Scientist: How does a nanobody grip a mostly helical surface where greasy side chains lie among charged and polar ones? Covering the first kind means accommodating the second. The target is a bacterial anti-sigma factor antagonist, or possibly one domain of it.

Target sequence: MASNFTITFEKGIVKIDLPSRLDATNTEGLQNDLKQFIGKKVEKLVFIATNLEYISSAGLRVIIFAKQKIGVDAHIFLIGASDAILNVVKMSGLDNFMTIQDSF

Starting nanobody: QVQLVESGGGLVQAGGSLRLSCGASGTSFSPFFMGWYRQASGKQRELVASIAYFGLTKYADSVKGRFTISRDNAKNTVYLQMNSLKPEDTAVYYCKASLLEGDSWVPYWGQGTQVTVSS

The predicted pose of the binder on its target:
């Protein structure tokens, strides 16, 4: 199924509006949508998580993919994540690779 | 039962080198992230370096250029090569590994290994 993620790219900033779930059902679509930014100058990768209620290991792998392939030098932000999402990110160790904020 | 066992700590003069190792046993799954934290006396535990299964790394600013993290996924082992050691690096170094158990991420910690850097 094709991804329905809202993604913008302006002035070196990729913003991704995450839906309520990021899991095996939609992560391939997101990964495919993100491939268009490989090779571009991306300074910031901003994951808007205000609506995000659940993230699986597949979801975490897509975030790592984005860091590795699009923005090894880019700053990754996780914005507006709930306590439940923050716990998953912290317990997995992914928090070491991102800036966690309430707003961008 | 998952266990992390650190080795390689000790006493070293400033400017010297040490190599820390940490093996994860009791699991057939490679941890998603492995890493090293340290805690100096009277201080909070802080990240030193972390490495993802795919090799992506993160270092604390204070150790960049001096420390190198690596991992051997076949052995579930993480290494920390510490060069150009300073007295400020003196701490207990803890290995951490994060595994997915059922639906939950579970962090595991080693017992710690003392690194002491004399001036």
């Amino acid at each position: 199924m094709a991804s329905n993620f809202t993604i913008t790219f302006e002035k070196g900033i990729v913003k991704i509006d995450l839906p309520s779930r990021l899991d095996a059902t939609n992560t391939e679509g997101l990964q495919n949508d993100l491939k268009q930014f490989i090779g571009k100058k991306v300074e910031k990768l901003v994951f808007i998580a205000t609506n995000l209620e659940y993230i699986s290991s597949a979801g975490l792998r897509v975030i790592i993919f984005a860091k590795q392939k699009i923005g090894v030098d880019a700053h990754i932000f996780l914005i507006g994540a709930s306590d439940a999402i923050l716990n998953v990110v912290k317990m997995s160790g992914l928090d070491n690779f991102m800036t966690i904020q309430d707003s961008f | 039962q998952v266990q992390l066992v650190e080795s390689g700590g000790g006493l070293v003069q400033a400017g010297g080198s040490l190599r820390l190792s940490c093996g994860a046993s009791g699991t057939s799954f490679s941890p998603f992230f492995m890493g090293w934290y340290r805690q100096a006396s009277g201080k909070q535990r802080e990240l030193v370096a972390s490495i993802a299964y795919f090799g992506l790394t993160k270092y604390a600013d204070s150790v960049k250029g001096r420390f190198t993290i690596s991992r051997d996924n076949a052995k579930n082992t993480v290494y920390l090569q510490m060069n150009s050691l300073k007295p400020e690096d003196t701490a207990v170094y803890y290995c951490k590994a994060s595994l997915l158990e059922g639906d939950s991420w579970v962090p595991y910690w080693g017992q710690g290994t003392q690194v002491t850097v004399s001036s």

Colleague: Every structure and outcome here is computed from a model's assessment of the interface, not measured. Numbering runs sequentially along each chain, with no antibody scheme.

Scientist: The first step pairs K58R and S98G. The binder's K58, in CDR2, lies against target F97. Its S98, in CDR3, hydrogen-bonds to the backbone of target M91 and S92. What happens?

Colleague: The variant is inferior to the start by the score and has no reliable pose. Glycine cannot make those side-chain bonds, which may matter, but the arginine could also contribute.

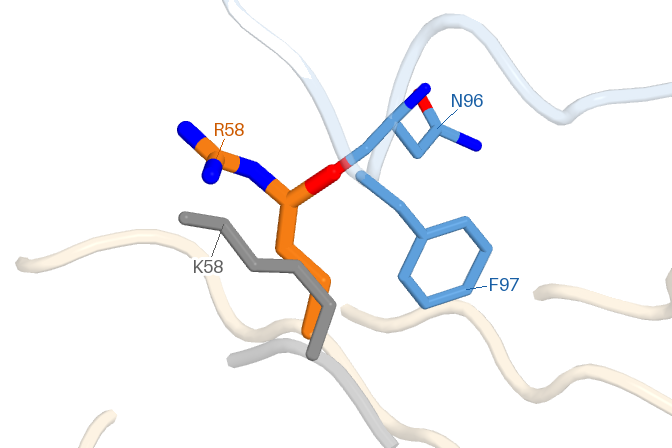
K58R near target N96 and F97, with the old side chain gray, the new orange and target residues blue, as in all close-ups. Here and below, any dashes link polar atoms that lie close in one sampled model; the text counts only contacts that most of the models share.

Scientist: What about K58A alone, shortening that lysine beside target F97?

Colleague: The score is about level, so the start remains the incumbent. Alanine still reaches F97, suggesting that the lysine's charged end adds little.

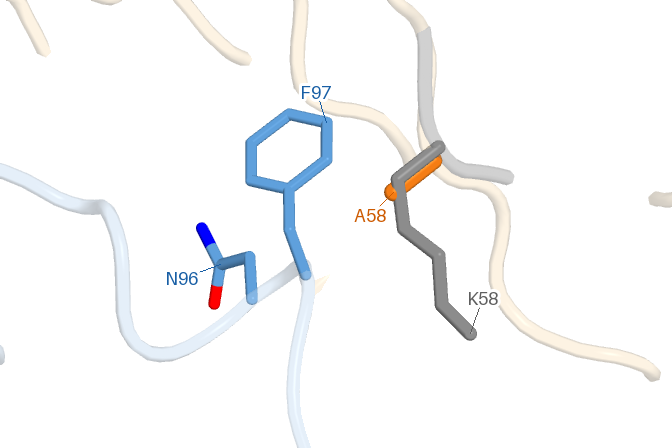
K58A beside target N96 and F97.

Scientist: And P107S? That CDR3 proline rests on target M91.

Colleague: Expect a far weaker binder. No dependable pose emerges. Proline may supply both a nonpolar surface for methionine and a restraint on the loop.

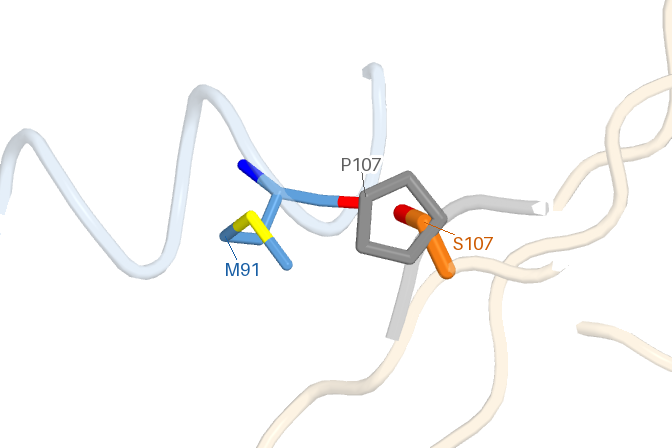
P107S beside target M91.

Scientist: F33S removes a CDR1 ring touching target I64, S92, G93, L94 and F97. How does it fare?

Colleague: It is far superior by the score and becomes the incumbent. Serine hydrogen-bonds to the backbone of target S92, while binder A52 and Y53 now meet target F97 and R61, respectively. Despite its many contacts, the ring may have kept the surfaces from settling together.

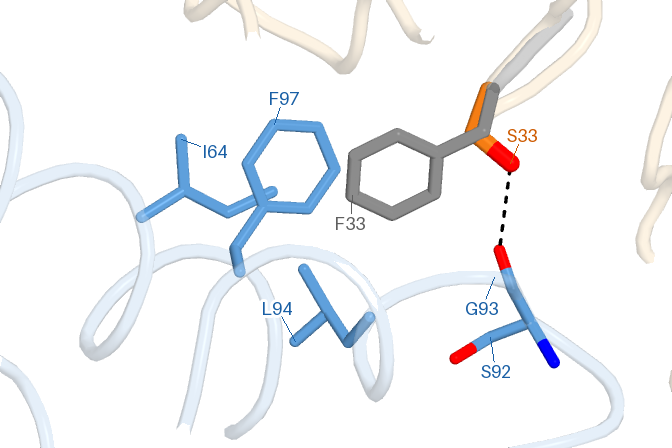
F33S among target I64, S92, G93, L94 and F97.

Scientist: Next come F54T and G102R. F54, in CDR2, now touches target I64 and bonds through its backbone to Q68. G102, in CDR3, has no lasting contact.

Colleague: This is expected to be a stronger binder, and both mutations carry forward. Threonine keeps those contacts and adds another hydrogen bond to Q68, while R102 makes no steady contact. The added bond is a plausible cause, though neither mutation is isolated.

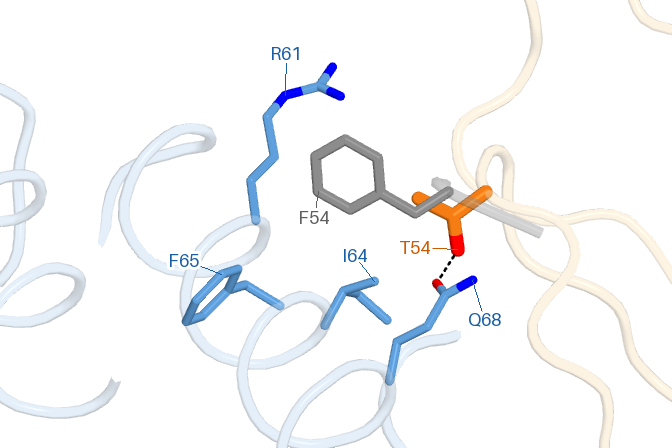
F54T near target R61, I64, F65 and Q68.

Scientist: Suppose S33T joins K58A, changing the serine bonded to target S92 and the lysine on F97?

Colleague: The pair is superior by the score, giving a new incumbent. Threonine keeps the backbone bond and also touches target G93, and alanine stays on F97. K58A was neutral earlier, which hints that the added methyl helps, although the background has changed.

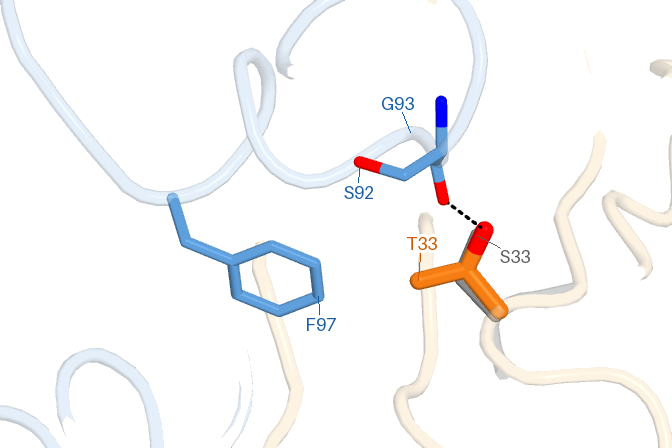
S33T near target S92, G93 and F97.

Scientist: What does L56I do? This CDR2 leucine sits against target K67, Q68 and F97.

Colleague: The score hardly moves, and leucine stays. Isoleucine keeps those neighbors and adds I64, but binder F32 loses I64 and binder T54 loses a bond to Q68. The changes may cancel.

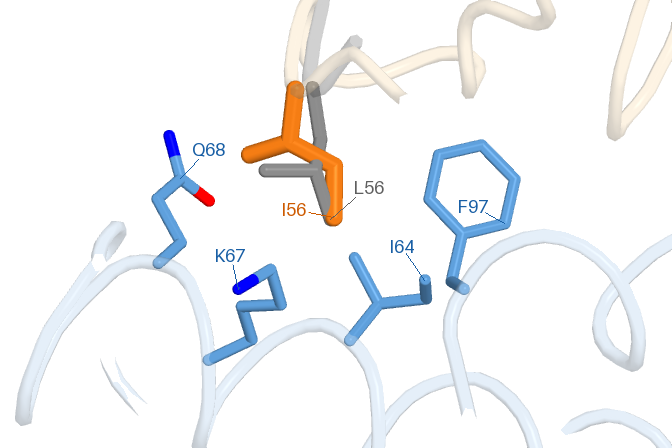
L56I among target I64, K67, Q68 and F97.

Scientist: Take S50T with P107L. S50, in CDR2, bonds to target N96 and touches F97, and P107 contacts M91.

Colleague: That is far inferior by the score, with no trustworthy pose. Given P107S, losing proline is a suspect even when the replacement is hydrophobic, but threonine could also crowd its site.

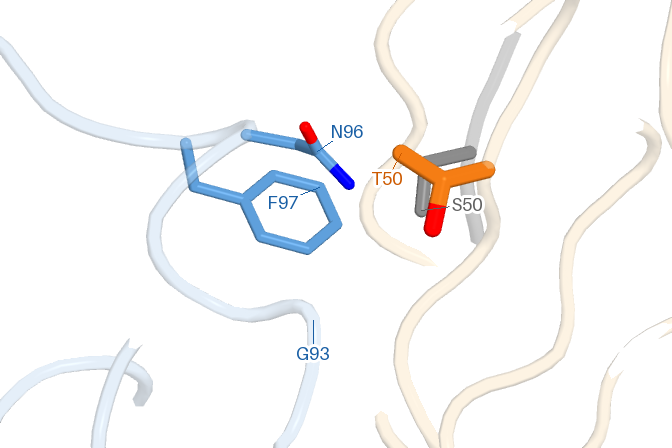
S50T near target G93, N96 and F97.

Scientist: How about F32H and T33A in CDR1? F32 covers target L60, I64 and S92, while T33 bonds to S92 and touches G93.

Colleague: A much weaker binder is expected. Histidine contacts only target L94, and alanine keeps G93 but lacks the bond. Binder Y53 and T54 also lose I64. Lost hydrophobic cover and the missing hydroxyl could both count.

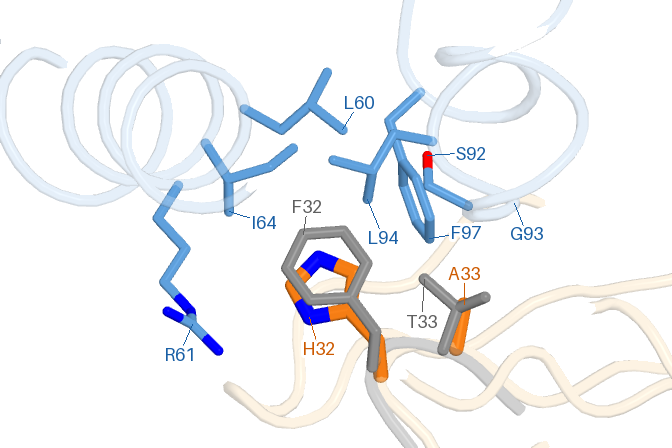
F32H and T33A among target L60, R61, I64, S92, G93, L94 and F97.

Scientist: Now S50D and S98Q. The first serine meets target N96 and F97; the second bonds to M91's backbone and touches S92.

Colleague: By the score, the variant is far inferior. Both hydrogen bonds survive, but binder F32, T33 and Y53 lose target L60, G93 and I64, respectively. Larger side chains may displace their neighbors, and burying aspartate's charge could be costly.

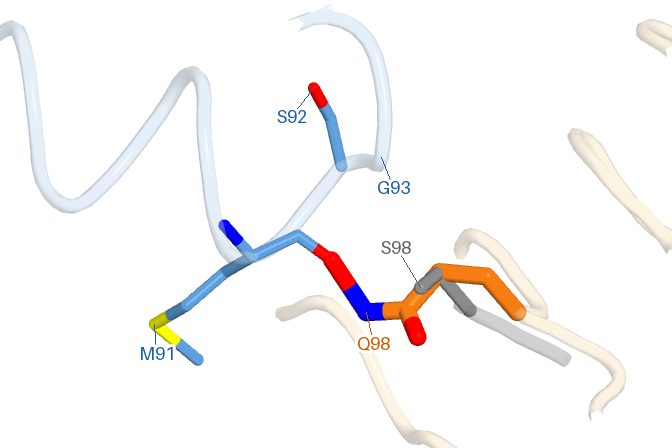
S98Q near target M91, S92 and G93.

Scientist: And K96G with P107A? The binder's K96, in CDR3, only grazes target K90, while P107 sits on M91.

Colleague: Expect a much weaker binder, for which no pose is convincing. Both mutations could loosen CDR3. This again implicates proline without separating the two.

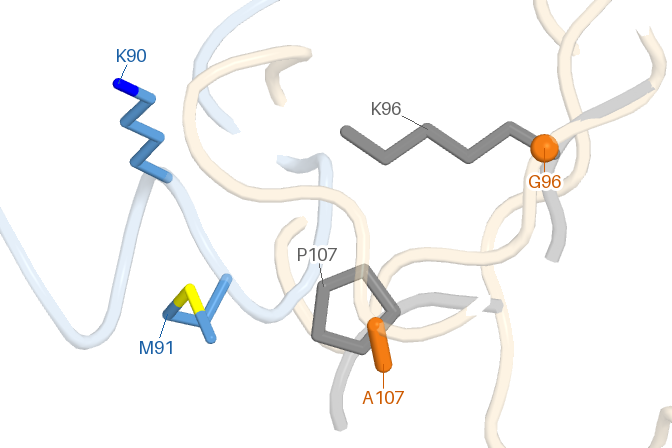
P107A and K96G near target K90 and M91, laid onto the earlier design's pose.

Scientist: Consider Y53T and L56P in CDR2. Y53 bonds to target R61 and lies against it and I64. L56 meets K67, Q68 and F97.

Colleague: The result is inferior by the score. Threonine scarcely reaches R61, and proline trades F97 for I64. Either shorter side chain could leave this edge less well covered.

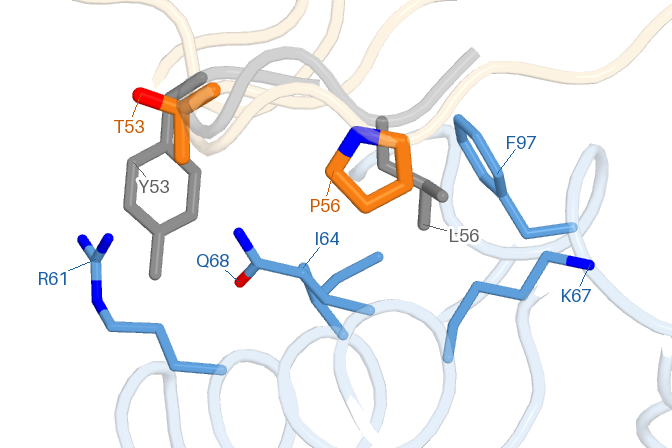
L56P and Y53T near target R61, I64, K67, Q68 and F97.

Scientist: What of A52V and L100Y? A52, in CDR2, just brushes target I64 and F97, as L100, in CDR3, does S57.

Colleague: Predicted binding is essentially unchanged, so neither is kept. Valine contacts both neighbors more fully, while tyrosine remains marginal. Binder S50 loses its bond to target N96 and Y53 loses I64, perhaps offsetting the gain.

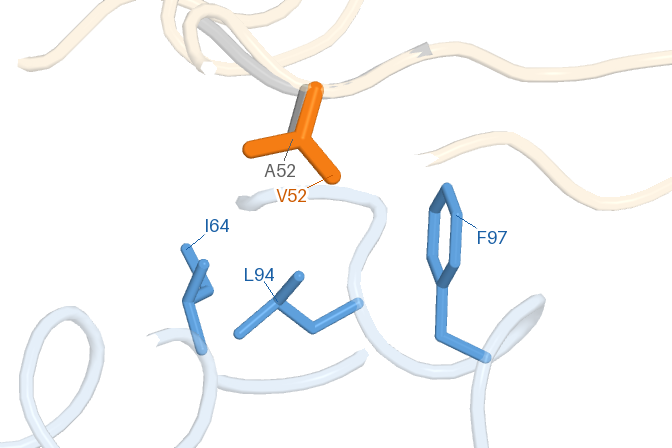
A52V near target I64, L94 and F97.

Scientist: Then L56N with W105N? The leucine adjoins target K67, Q68 and F97, and the CDR3 tryptophan spans S57, L60, M91 and S92.

Colleague: The score puts it far below the incumbent, and its placement is uncertain. Small amides probably cannot replace that much nonpolar surface, though each mutation's share is unknown.

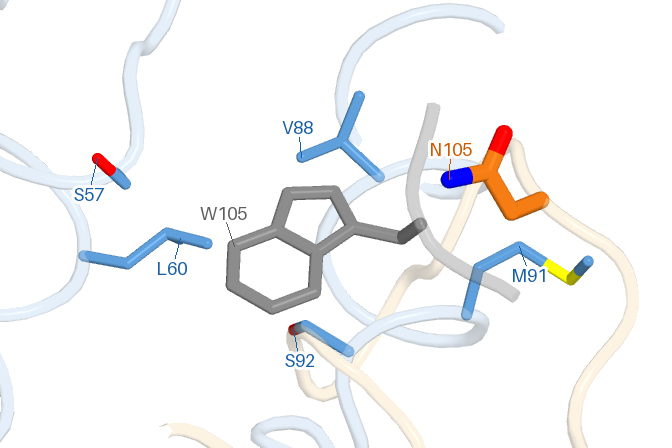
W105N near target S57, L60, V88, M91 and S92, laid onto the earlier design's pose.

Scientist: What if F32V accompanies L56S? F32 lies on target L60, I64 and S92, and L56 on K67, Q68 and F97.

Colleague: It is expected to be a far weaker binder. Valine touches S92 and L94 but misses L60 and I64, and serine retains only F97. Both may be too small to cover this helical face.

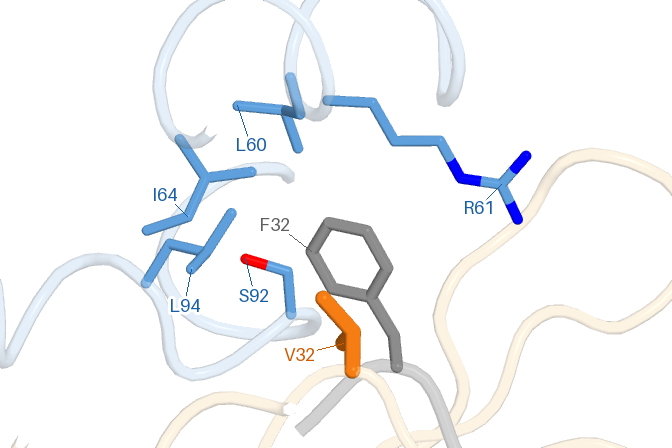
F32V near target L60, R61, I64, S92 and L94.

Scientist: And L56D with S98Q? L56 has target K67 among its neighbors, along with Q68 and F97, while S98 bonds to M91's backbone.

Colleague: This variant is far inferior by the score. Aspartate touches only I64, forming no salt bridge with K67. Glutamine bonds to the backbone of both K90 and M91, but binder S50 and T54 lose bonds to target N96 and Q68. An extra bond seemingly cannot repay the wider disruption.

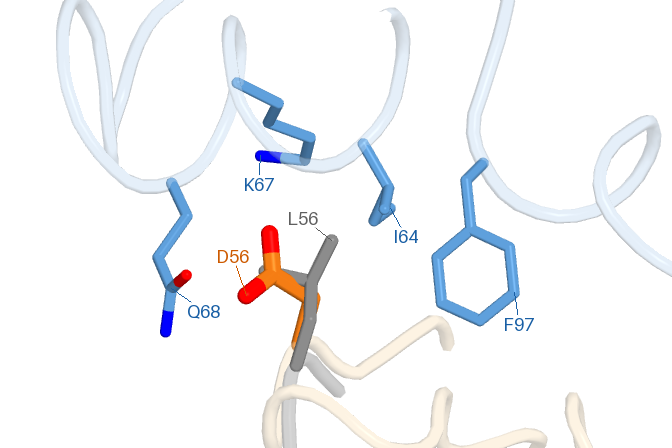
L56D near target I64, K67, Q68 and F97.

Scientist: Which design comes out best overall?

Colleague: The incumbent from step six, carrying F33T, F54T, K58A and G102R. It has a confidently modelled interface and is expected to be a far stronger binder than the start.

Final sequence: QVQLVESGGGLVQAGGSLRLSCGASGTSFSPFTMGWYRQASGKQRELVASIAYTGLTAYADSVKGRFTISRDNAKNTVYLQMNSLKPEDTAVYYCKASLLERDSWVPYWGQGTQVTVSS

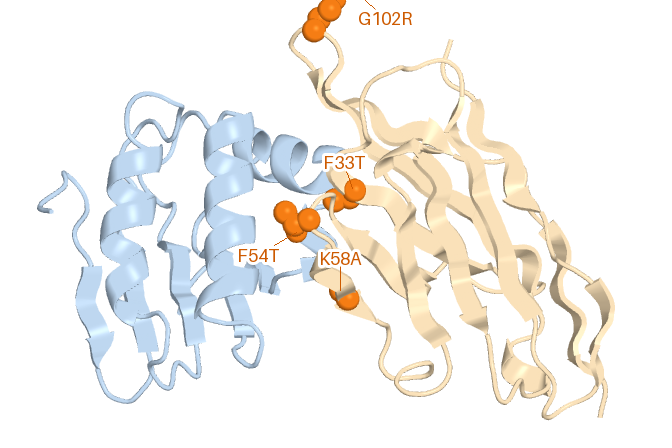
The whole final complex, with the target pale blue, the binder pale orange and side chains differing from the start as orange spheres.

Scientist: So what does this target want from a binder?

Colleague: The predictions favor hydrophobic cover interspersed with compact hydrogen-bonding residues. Binder F32 and W105 cover the region around target L60 and S92, P107 rests on M91, and leucine or isoleucine at binder 56 meets K67, Q68 and F97. Binder Y53 lies along target R61 and I64, while alanine suffices at 58.

Small hydroxyl side chains suit binder 33 and 98, facing the target backbone at S92 and M91, and binder 50 and 54, facing N96 and Q68. Framework Y37 and L47 also meet target N96.

The predictions disfavor phenylalanine at binder 33 and serine at 107, the clearest lessons because those mutations stand alone. Paired mutations also caution against other replacements of P107, shrinking the aromatics at 32, 53 or 105, polar residues at 56, and enlarging the serines at 50 or 98.